# Swapping residues in a minibinder against an FHA domain protein

The target is an FHA domain protein from Chloracidobacterium thermophilum.

Target sequence: MPPTVIARSPAAGGAADTVVCDQCGKINPATNSFCAGCGAPLPSPLMKTIVRTSERPPTRVARLCLIQEGGGDGEVYEIKGDELTIGRNSGDIRFPHDGYMSGRHARIIRRGDEFILQDDNSRNGTFKKIDGPVTLKSGDILLIGKQLFRFEV

Starting binder sequence: SDMVDVLVRFYKLNGFPSEMIEILKAAKTKEEKIEAIKRAKEFVKRRPHQLPSGFYAESILQMLDNVLFDLLNN

Here is the predicted structure of the unmutated complex.
Amino acid sequence: MPPTVIARSPAAGGAADTVVCDQCGKINPATNSFCAGCGAPLPSPLMKTIVRTSERPPTRVARLCLIQEGGGDGEVYEIKGDELTIGRNSGDIRFPHDGYMSGRHARIIRRGDEFILQDDNSRNGTFKKIDGPVTLKSGDILLIGKQLFRFEV
Amino acid sequence: SDMVDVLVRFYKLNGFPSEMIEILKAAKTKEEKIEAIKRAKEFVKRRPHQLPSGFYAESILQMLDNVLFDLLNN
């Protein structure tokens, strides 16, 4: 009997079963047909079916959650790739009307399993702790300009 | 979205002393906010050890100074 190519797939490996909404950027369970944030249809069923890989390790998906004035969660920004930049008129996340935010204000850098918050020489500083680059922990509250975020991983 | 209100929320979420938070929260007019920031600065100068872990007094004083400067010039 010729051997079938059976990949030695560890049952514990693989990516988390989530999908990012193309319309608002919110992270949803892959089983959702519609985005919980905006109601848009989520991607095709092929992207919802991850039959080759089952990931059990802790999710390393990091995000910034904007904190609304009433204390509830606002816009969610996933940290894609190795960095996320924040500023008034440049960067991945922009707040054009925030007079306390510098044009290029801060960034979050992925370094292995850690996330480093760095101020980009802003006029007003970046607060969680701004005495140089700092490692973020899940639940940390950030003040960038007038924007309040919660970092989650 | 008043910057003093943002500071109140930030300090509350980070467990700052309630006396400092209440000084800022009580201010409603621009003049009251100017005075509240000056009082919050004095609180930090006199009691830097009461700040939550991970916050430096000089960083908080600089944050308060930036808001004070903005209030005085607007």

Every structure and binding outcome here is computed, and nothing has been measured.

## Step 1: M3L/R9M/L13K/N66H

Does the M3L/R9M/L13K/N66H binder hold the target more tightly or more loosely than its parent, the best design so far?

Prediction: Far more loosely, and the starting design remains the parent.

The variant has no reliable placement on the target. In the parent, Arg9 hydrogen-bonds to the target's backbone at Gln68 and Glu69, which methionine's side chain cannot do. Lysine puts a charge where Leu13 meets the target's greasy Ile141. The parent's contacts from Met3 to target Tyr100 and from Asn66 to target Asn124 are also at risk.

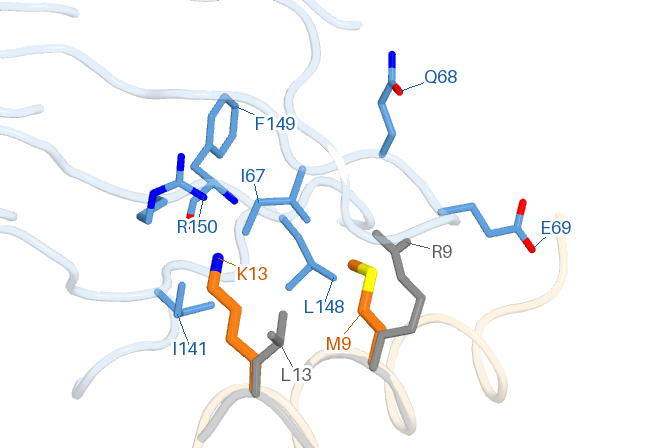
R9M and L13K overlaid on the parent's pose near target Gln68, Glu69 and Ile141, with old side chains gray, new ones orange and target residues blue. Each close-up shows one of several predicted models, with close polar atoms joined by dashes; only those that persist from model to model count as bonds in the text.

## Step 2: R9I/G54A/S59K

What happens to affinity when R9I/G54A/S59K is introduced?

Prediction: It falls sharply, so the parent stays.

No convincing complex emerges. Isoleucine cannot make the hydrogen bonds of the binder's Arg9. Binder Gly54 and Ser59 only graze the target, but larger side chains might strain the loop or crowd target Phe127 and Ile130.

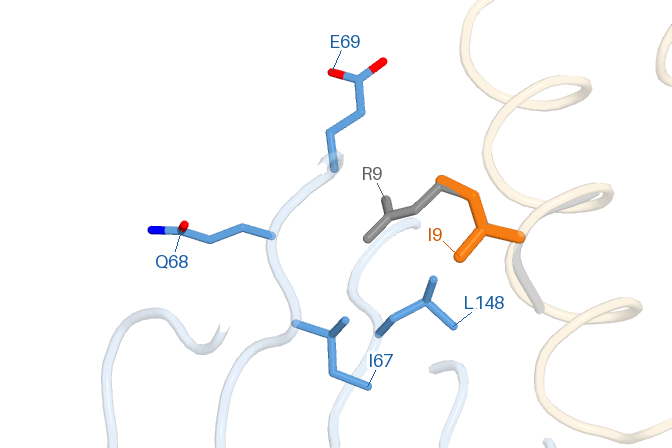
R9I overlaid on the parent's pose beside target Gln68, Glu69 and Leu148.

## Step 3: S1A/M3E/F10L

Up, down or flat: binding after S1A/M3E/F10L?

Prediction: Far down, and the swaps are dropped.

The binding pose becomes uncertain. The parent's Phe10 rests on a hydrophobic patch formed by target Phe127, Ile141, Leu143 and Leu148, which the smaller leucine may underfill. M3E also puts a charge where methionine lies against target Tyr100 and Lys146. Binder Ser1 bonds through its backbone, which alanine retains.

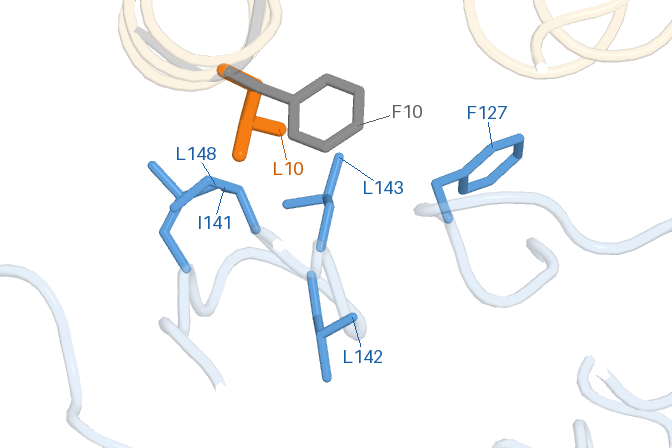
F10L overlaid on the parent's pose among target Phe127, Ile141, Leu143 and Leu148.

## Step 4: L7F/S53P

What does L7F/S53P do to affinity?

Prediction: It raises affinity, and this variant becomes the parent.

The binder's Leu7 hardly reaches target Leu143, whereas the larger Phe7 settles against it, plausibly extending the hydrophobic interface. Binder position 53 has no lasting contact before or after, though proline may stiffen its loop. Elsewhere, binder Met3 gains contact with Leu143, binder Val6 leaves target Leu148, and binder Asp70 trades packing on target Tyr100 for a salt bridge with target Arg123.

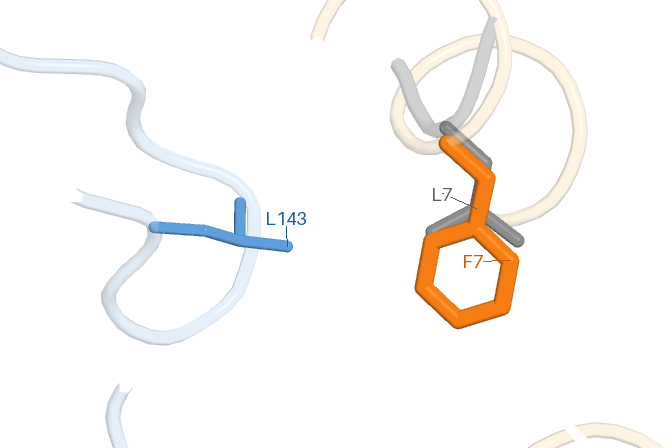
L7F beside target Leu143.

## Step 5: Q62E/M63R/D70E

Keep, cut or indifferent: what is the call on Q62E/M63R/D70E?

Prediction: Cut, as binding is much weaker.

The binder's Arg63 keeps methionine's contact with target Phe127 and adds a hydrogen bond to the backbone of target Asn124. The longer Glu70 bonds to target Tyr100 but gives up Asp70's salt bridge with target Arg123, a possible cost. Binder position 62 makes no steady contact either way.

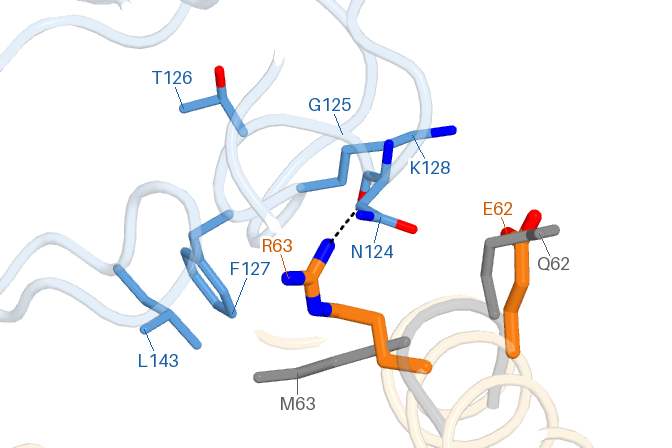
M63R and Q62E near target Asn124 and Phe127.

## Step 6: F7L/R9Y/L13F/F55I

Does the F7L/R9Y/L13F/F55I variant bind more tightly or more loosely than the parent?

Prediction: Much more loosely, so it is set aside.

The binder's Leu7 draws back from target Leu143. Its Tyr9 turns to target Gly70, abandoning arginine's backbone bonds to target Ile67 and Gln68 and its packing on Glu69 and Leu148. Those losses are the likelier causes, since binder positions 13 and 55 keep their contacts.

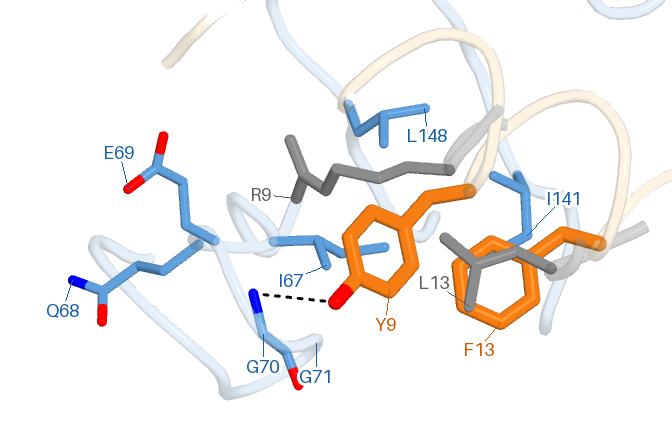
R9Y and L13F near target Ile67, Glu69, Gly70 and Ile141.

## Step 7: D2S/R9N/Y56E/M63R

How does affinity respond to D2S/R9N/Y56E/M63R?

Prediction: It rises, and these swaps carry forward into a new parent.

Where the binder's Met63 only leans on target Phe127, Arg63 hydrogen-bonds to the backbone of Asn124 and Phe127. Arginine's long reach and hydrogen-bond donors suit exposed backbone carbonyls, although M63R is also in the weaker variant of step 5. Binder Phe55 now rests on Phe127 too.

The gain comes despite losses: binder Asn9 keeps only target Leu148, and binder Glu56 loses tyrosine's packing on target Lys129. D2S changes little.

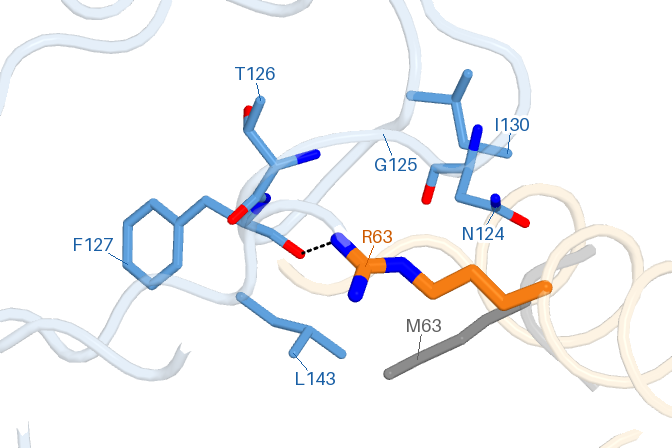
M63R beside target Asn124, Gly125, Thr126 and Phe127.

## Step 8: M3Y/F10L/L13N/P53H

Is binding up, down or flat after M3Y/F10L/L13N/P53H?

Prediction: Steeply down, leaving the parent in place.

The variant finds no dependable pose. F10L shrinks the side chain on the target's hydrophobic patch, and L13N sets a polar amide against target Ile141. Tyrosine may fit poorly in the place of binder Met3, and histidine may loosen the loop where binder Pro53 now makes a backbone bond to target Lys128.

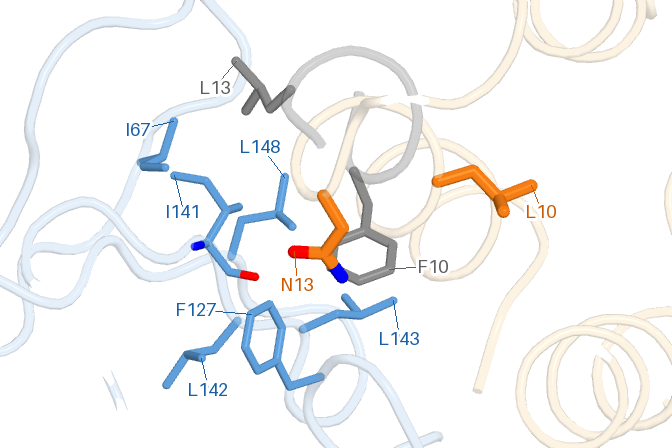
F10L and L13N overlaid on the parent's pose near target Phe127, Ile141 and Leu143.

## Step 9: S1W/E56A

What effect does S1W/E56A have on affinity?

Prediction: It lowers affinity greatly, and neither swap is kept.

The binder's Trp1 retains the backbone bond to target Lys146 but exchanges serine's hydrogen bond to target Glu69 for packing on Gln68 and Glu69. E56A removes a negative charge near target Lys128 and Lys129, though the glutamate only brushes them. These modest changes do not readily explain so large a drop.

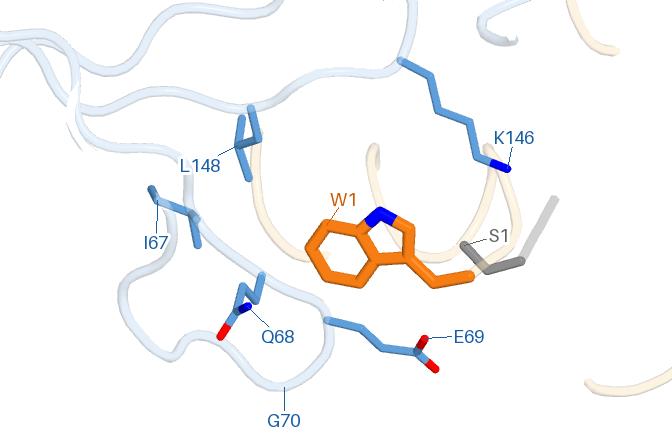
S1W near target Gln68, Glu69 and Lys146.

## Step 10: F10Y/N14Q/F55M/F69K

Should F10Y/N14Q/F55M/F69K be kept or cut, or does it make no difference?

Prediction: Cut, because binding worsens greatly.

No trustworthy pose remains. F10Y adds a hydroxyl that may be hard to accommodate in the target's hydrophobic patch, and F55M removes a ring from target Phe127 and Lys128. Binder Asn14 and Phe69 have only glancing contacts in the parent.

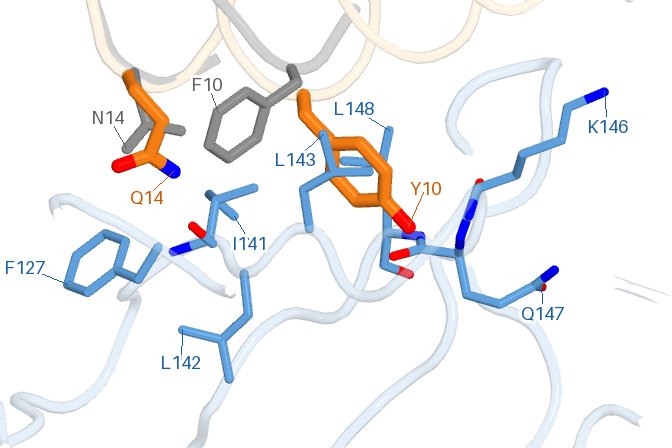
F10Y and N14Q overlaid on the parent's pose near target Phe127, Ile141 and Leu143.

## Step 11: F10Y/D70L

Is the binder's grip tighter or looser with F10Y/D70L?

Prediction: Far looser, so the parent stands.

The complex is again poorly defined. Besides the added hydroxyl at binder position 10, leucine can make neither Asp70's hydrogen bond to target Tyr100 nor its salt bridge with target Arg123. Either swap could be responsible.

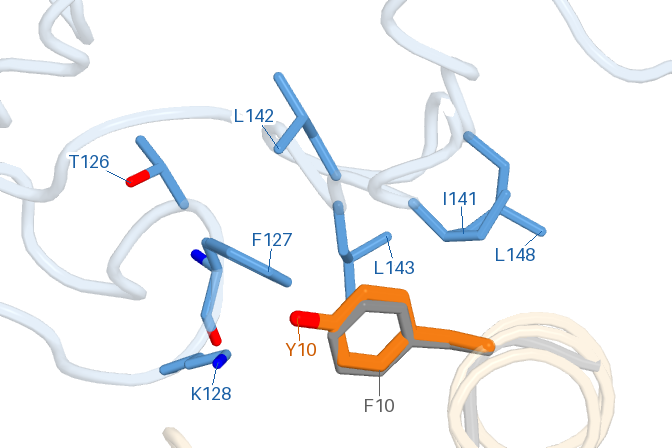
F10Y overlaid on the parent's pose among target Phe127, Ile141, Leu143 and Leu148.

## Step 12: F55H/Q62R/R63K

What becomes of affinity when F55H/Q62R/R63K goes in?

Prediction: It drops heavily, and the variant is discarded.

The binder cannot be placed with confidence. Lysine keeps the charge of binder Arg63 but may not span the target's backbone at Asn124 and Phe127 as the broad guanidinium group does. Histidine is more polar than binder Phe55, and Q62R puts a charge where glutamine now rests on target Ile130.

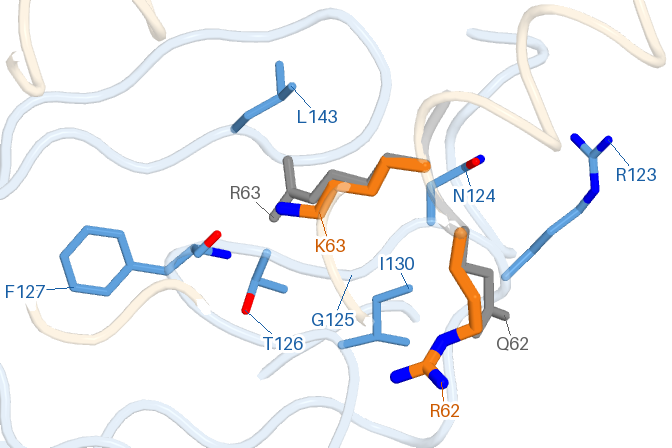
R63K and Q62R overlaid on the parent's pose near target Asn124, Phe127 and Ile130.

## Step 13: N9R/E32Q/I60Q

Up, down or flat: where does N9R/E32Q/I60Q take binding?

Prediction: Up, making this variant the parent.

The binder's Asn9 touches only target Leu148, while the restored Arg9 also lies against Glu69 and bonds to the backbone of Ile67 and Gln68. Binder Gln60 hydrogen-bonds to the backbone of target Lys128, where isoleucine has no stable contact. Binder Asn14 gains a bond to the backbone of target Ile141, and position 32 stays off the interface. The added backbone bonds probably help, but no swap is tested alone.

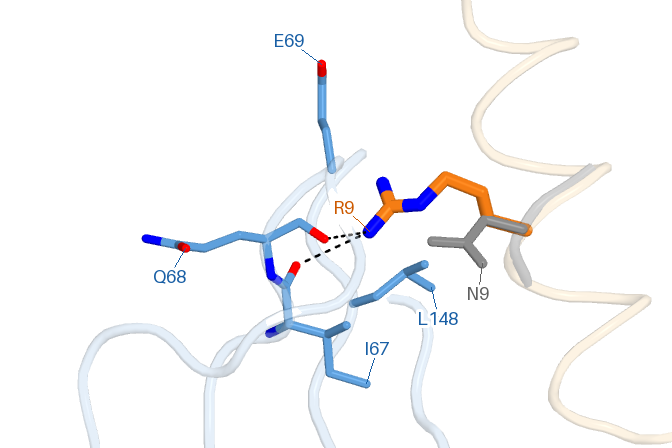
N9R beside target Ile67, Gln68, Glu69 and Leu148.

## Step 14: F7L/P53S/Q62E/R63M

What does F7L/P53S/Q62E/R63M do to the binder's affinity?

Prediction: It lowers affinity substantially, so the parent is retained.

Each swap gives something up. The binder's Leu7 retreats from target Leu143, its Ser53 loses the bond to target Lys128, and its Glu62 leaves target Ile130. Binder Met63 touches target Phe127 but cannot make arginine's backbone bonds. Binder Phe10, Asn14 and Phe55 also shed contacts, suggesting a generally looser fit.

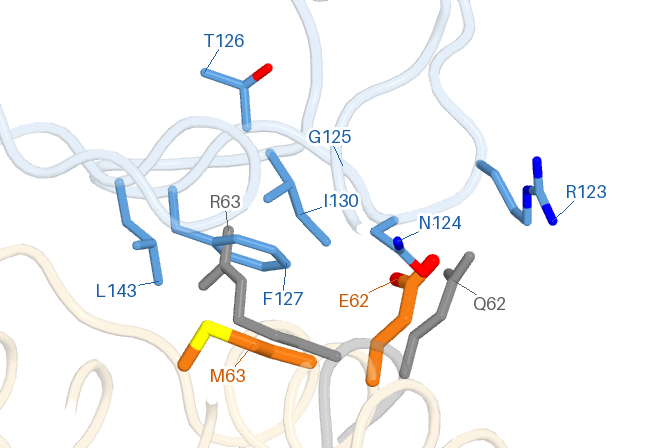
R63M and Q62E near target Asn124, Phe127 and Ile130.

## Step 15: Q62E/D70E/L71F

What is the call on Q62E/D70E/L71F: keep, cut or indifferent?

Prediction: Cut, since binding is far weaker.

The binder's Glu62 comes off target Ile130. Its Glu70 rests on target Tyr100 but loses Asp70's hydrogen bond there and the salt bridge with target Arg123. As in step 5, the extra methylene may misplace the carboxylate. Binder position 71 makes no steady contact, while Asn14 and Pro53 lose their hydrogen bonds.

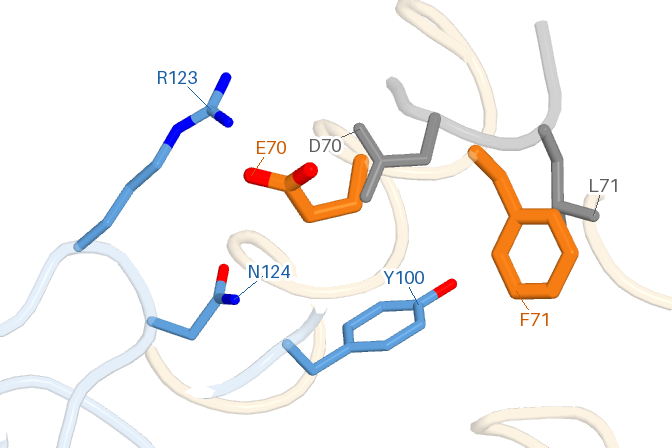
D70E and L71F near target Tyr100 and Arg123.

## Step 16: L13F/F55N/E56P

Does L13F/F55N/E56P make binding tighter or looser?

Prediction: Much looser, and the parent is unchanged.

There is no credible bound pose. In this parent, Glu56 makes a backbone-to-backbone hydrogen bond with target Lys128, which proline, with its constrained ring and missing amide hydrogen, could disrupt. F55N removes the ring lying on target Phe127. L13F adds bulk at target Ile141, though it keeps that contact in step 6.

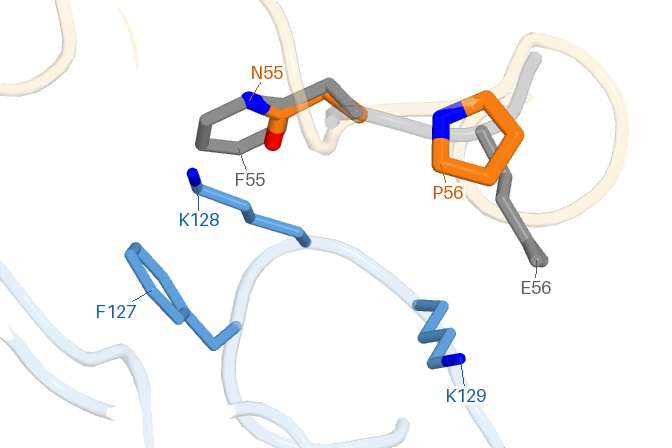
E56P and F55N overlaid on the parent's pose beside target Phe127, Lys128 and Lys129.

## Step 17: F7L/Q62E/L71F

What happens to affinity with F7L/Q62E/L71F?

Prediction: It falls a long way, and the swaps are not adopted.

The binder's Leu7 again falls short of target Leu143, its Glu62 loses target Ile130, and its Phe71 only skims target Tyr100. Binder Asn14, Glu56 and Asn66 also lose hydrogen bonds. Q62E accompanies a large drop even in step 5, where glutamine has no steady contact, so the added negative charge might itself be unwelcome.

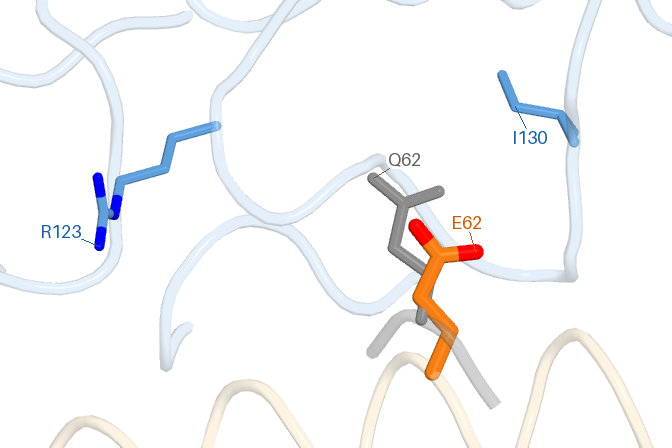
Q62E near target Arg123 and Ile130.

## Step 18: S1R/V6N/F10Y/D70N

Does binding go up, go down or stay flat after S1R/V6N/F10Y/D70N?

Prediction: It goes far down, so the parent stays.

The variant has no clear pose. F10Y again brings a hydroxyl to the target's hydrophobic patch, and D70N removes the charge that pairs with target Arg123. V6N makes the contact with target Lys146 polar, while S1R replaces the serine bonded to target Glu69. Their separate effects are unknown.

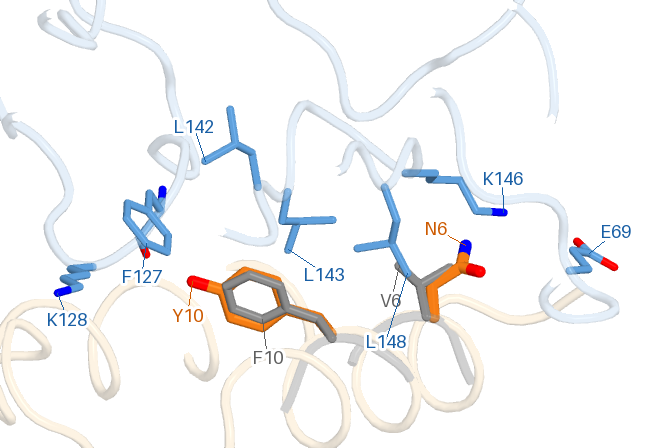
F10Y and V6N overlaid on the parent's pose near target Phe127, Leu143 and Lys146.

## Step 19: F10L/P53M/F55L/N66E

How does F10L/P53M/F55L/N66E affect affinity?

Prediction: It reduces affinity sharply, and the variant is not carried forward.

The pose is unreliable. The binder's Phe10 and Phe55, which both lie against target Phe127, lose their rings, and P53M may relax the loop bonded to target Lys128. Glutamate lacks the side-chain donor of binder Asn66, a residue that hydrogen-bonds to target Arg123 and Asn124.

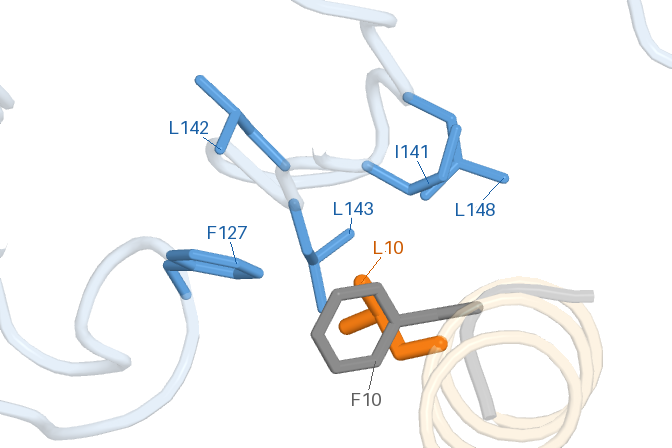
F10L overlaid on the parent's pose among target Phe127, Ile141, Leu143 and Leu148.

## The final design

The best design is the one from step 13, predicted to bind far better than the start and with a confidently modelled interface. It carries D2S/L7F/E32Q/S53P/Y56E/I60Q/M63R.

Final binder sequence: SSMVDVFVRFYKLNGFPSEMIEILKAAKTKEQKIEAIKRAKEFVKRRPHQLPPGFEAESQLQRLDNVLFDLLNN

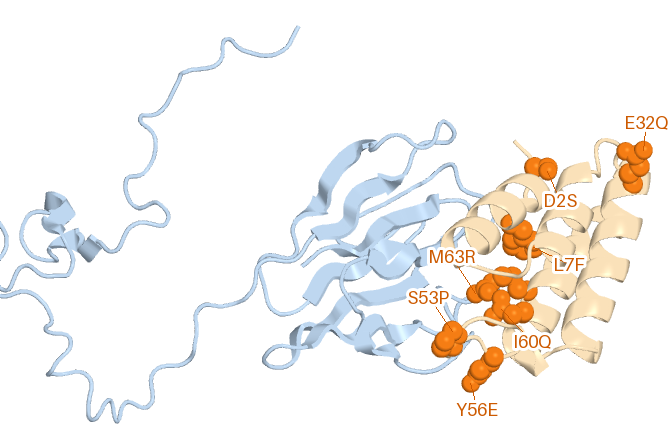
The whole final complex, with the target pale blue, the binder pale orange and side chains that differ from the start as orange spheres.

## What this target wants from a binder

The predictions favor hydrophobic cover for the target's Phe127, Ile141, Leu143 and Leu148. The binder's first helix supplies it through Phe10, flanked by Met3, Phe7 and Leu13, and Phe55 joins from a loop. Every variant with leucine or tyrosine at position 10 loses a dependable pose.

Around that patch, they favor side chains that hydrogen-bond to the target's backbone: binder Arg9 to Ile67 and Gln68, Gln60 to Lys128, and Arg63 to Asn124 and Phe127. Position 9 has some latitude, since asparagine appears in an improved design. The binder's loop also bonds to target Lys128 through the backbones of Pro53 and Glu56. At the edge, the preference is for a short acid, binder Asp70, between target Tyr100 and Arg123, with the amide of binder Asn66 beside target Arg123 and Asn124.

The predictions argue against smaller or more polar side chains at binder positions 7, 10 and 55, polar ones at 13, a charge at 62, and lengthening or neutralizing Asp70. Because every step combines swaps, these preferences are inferred from patterns across variants.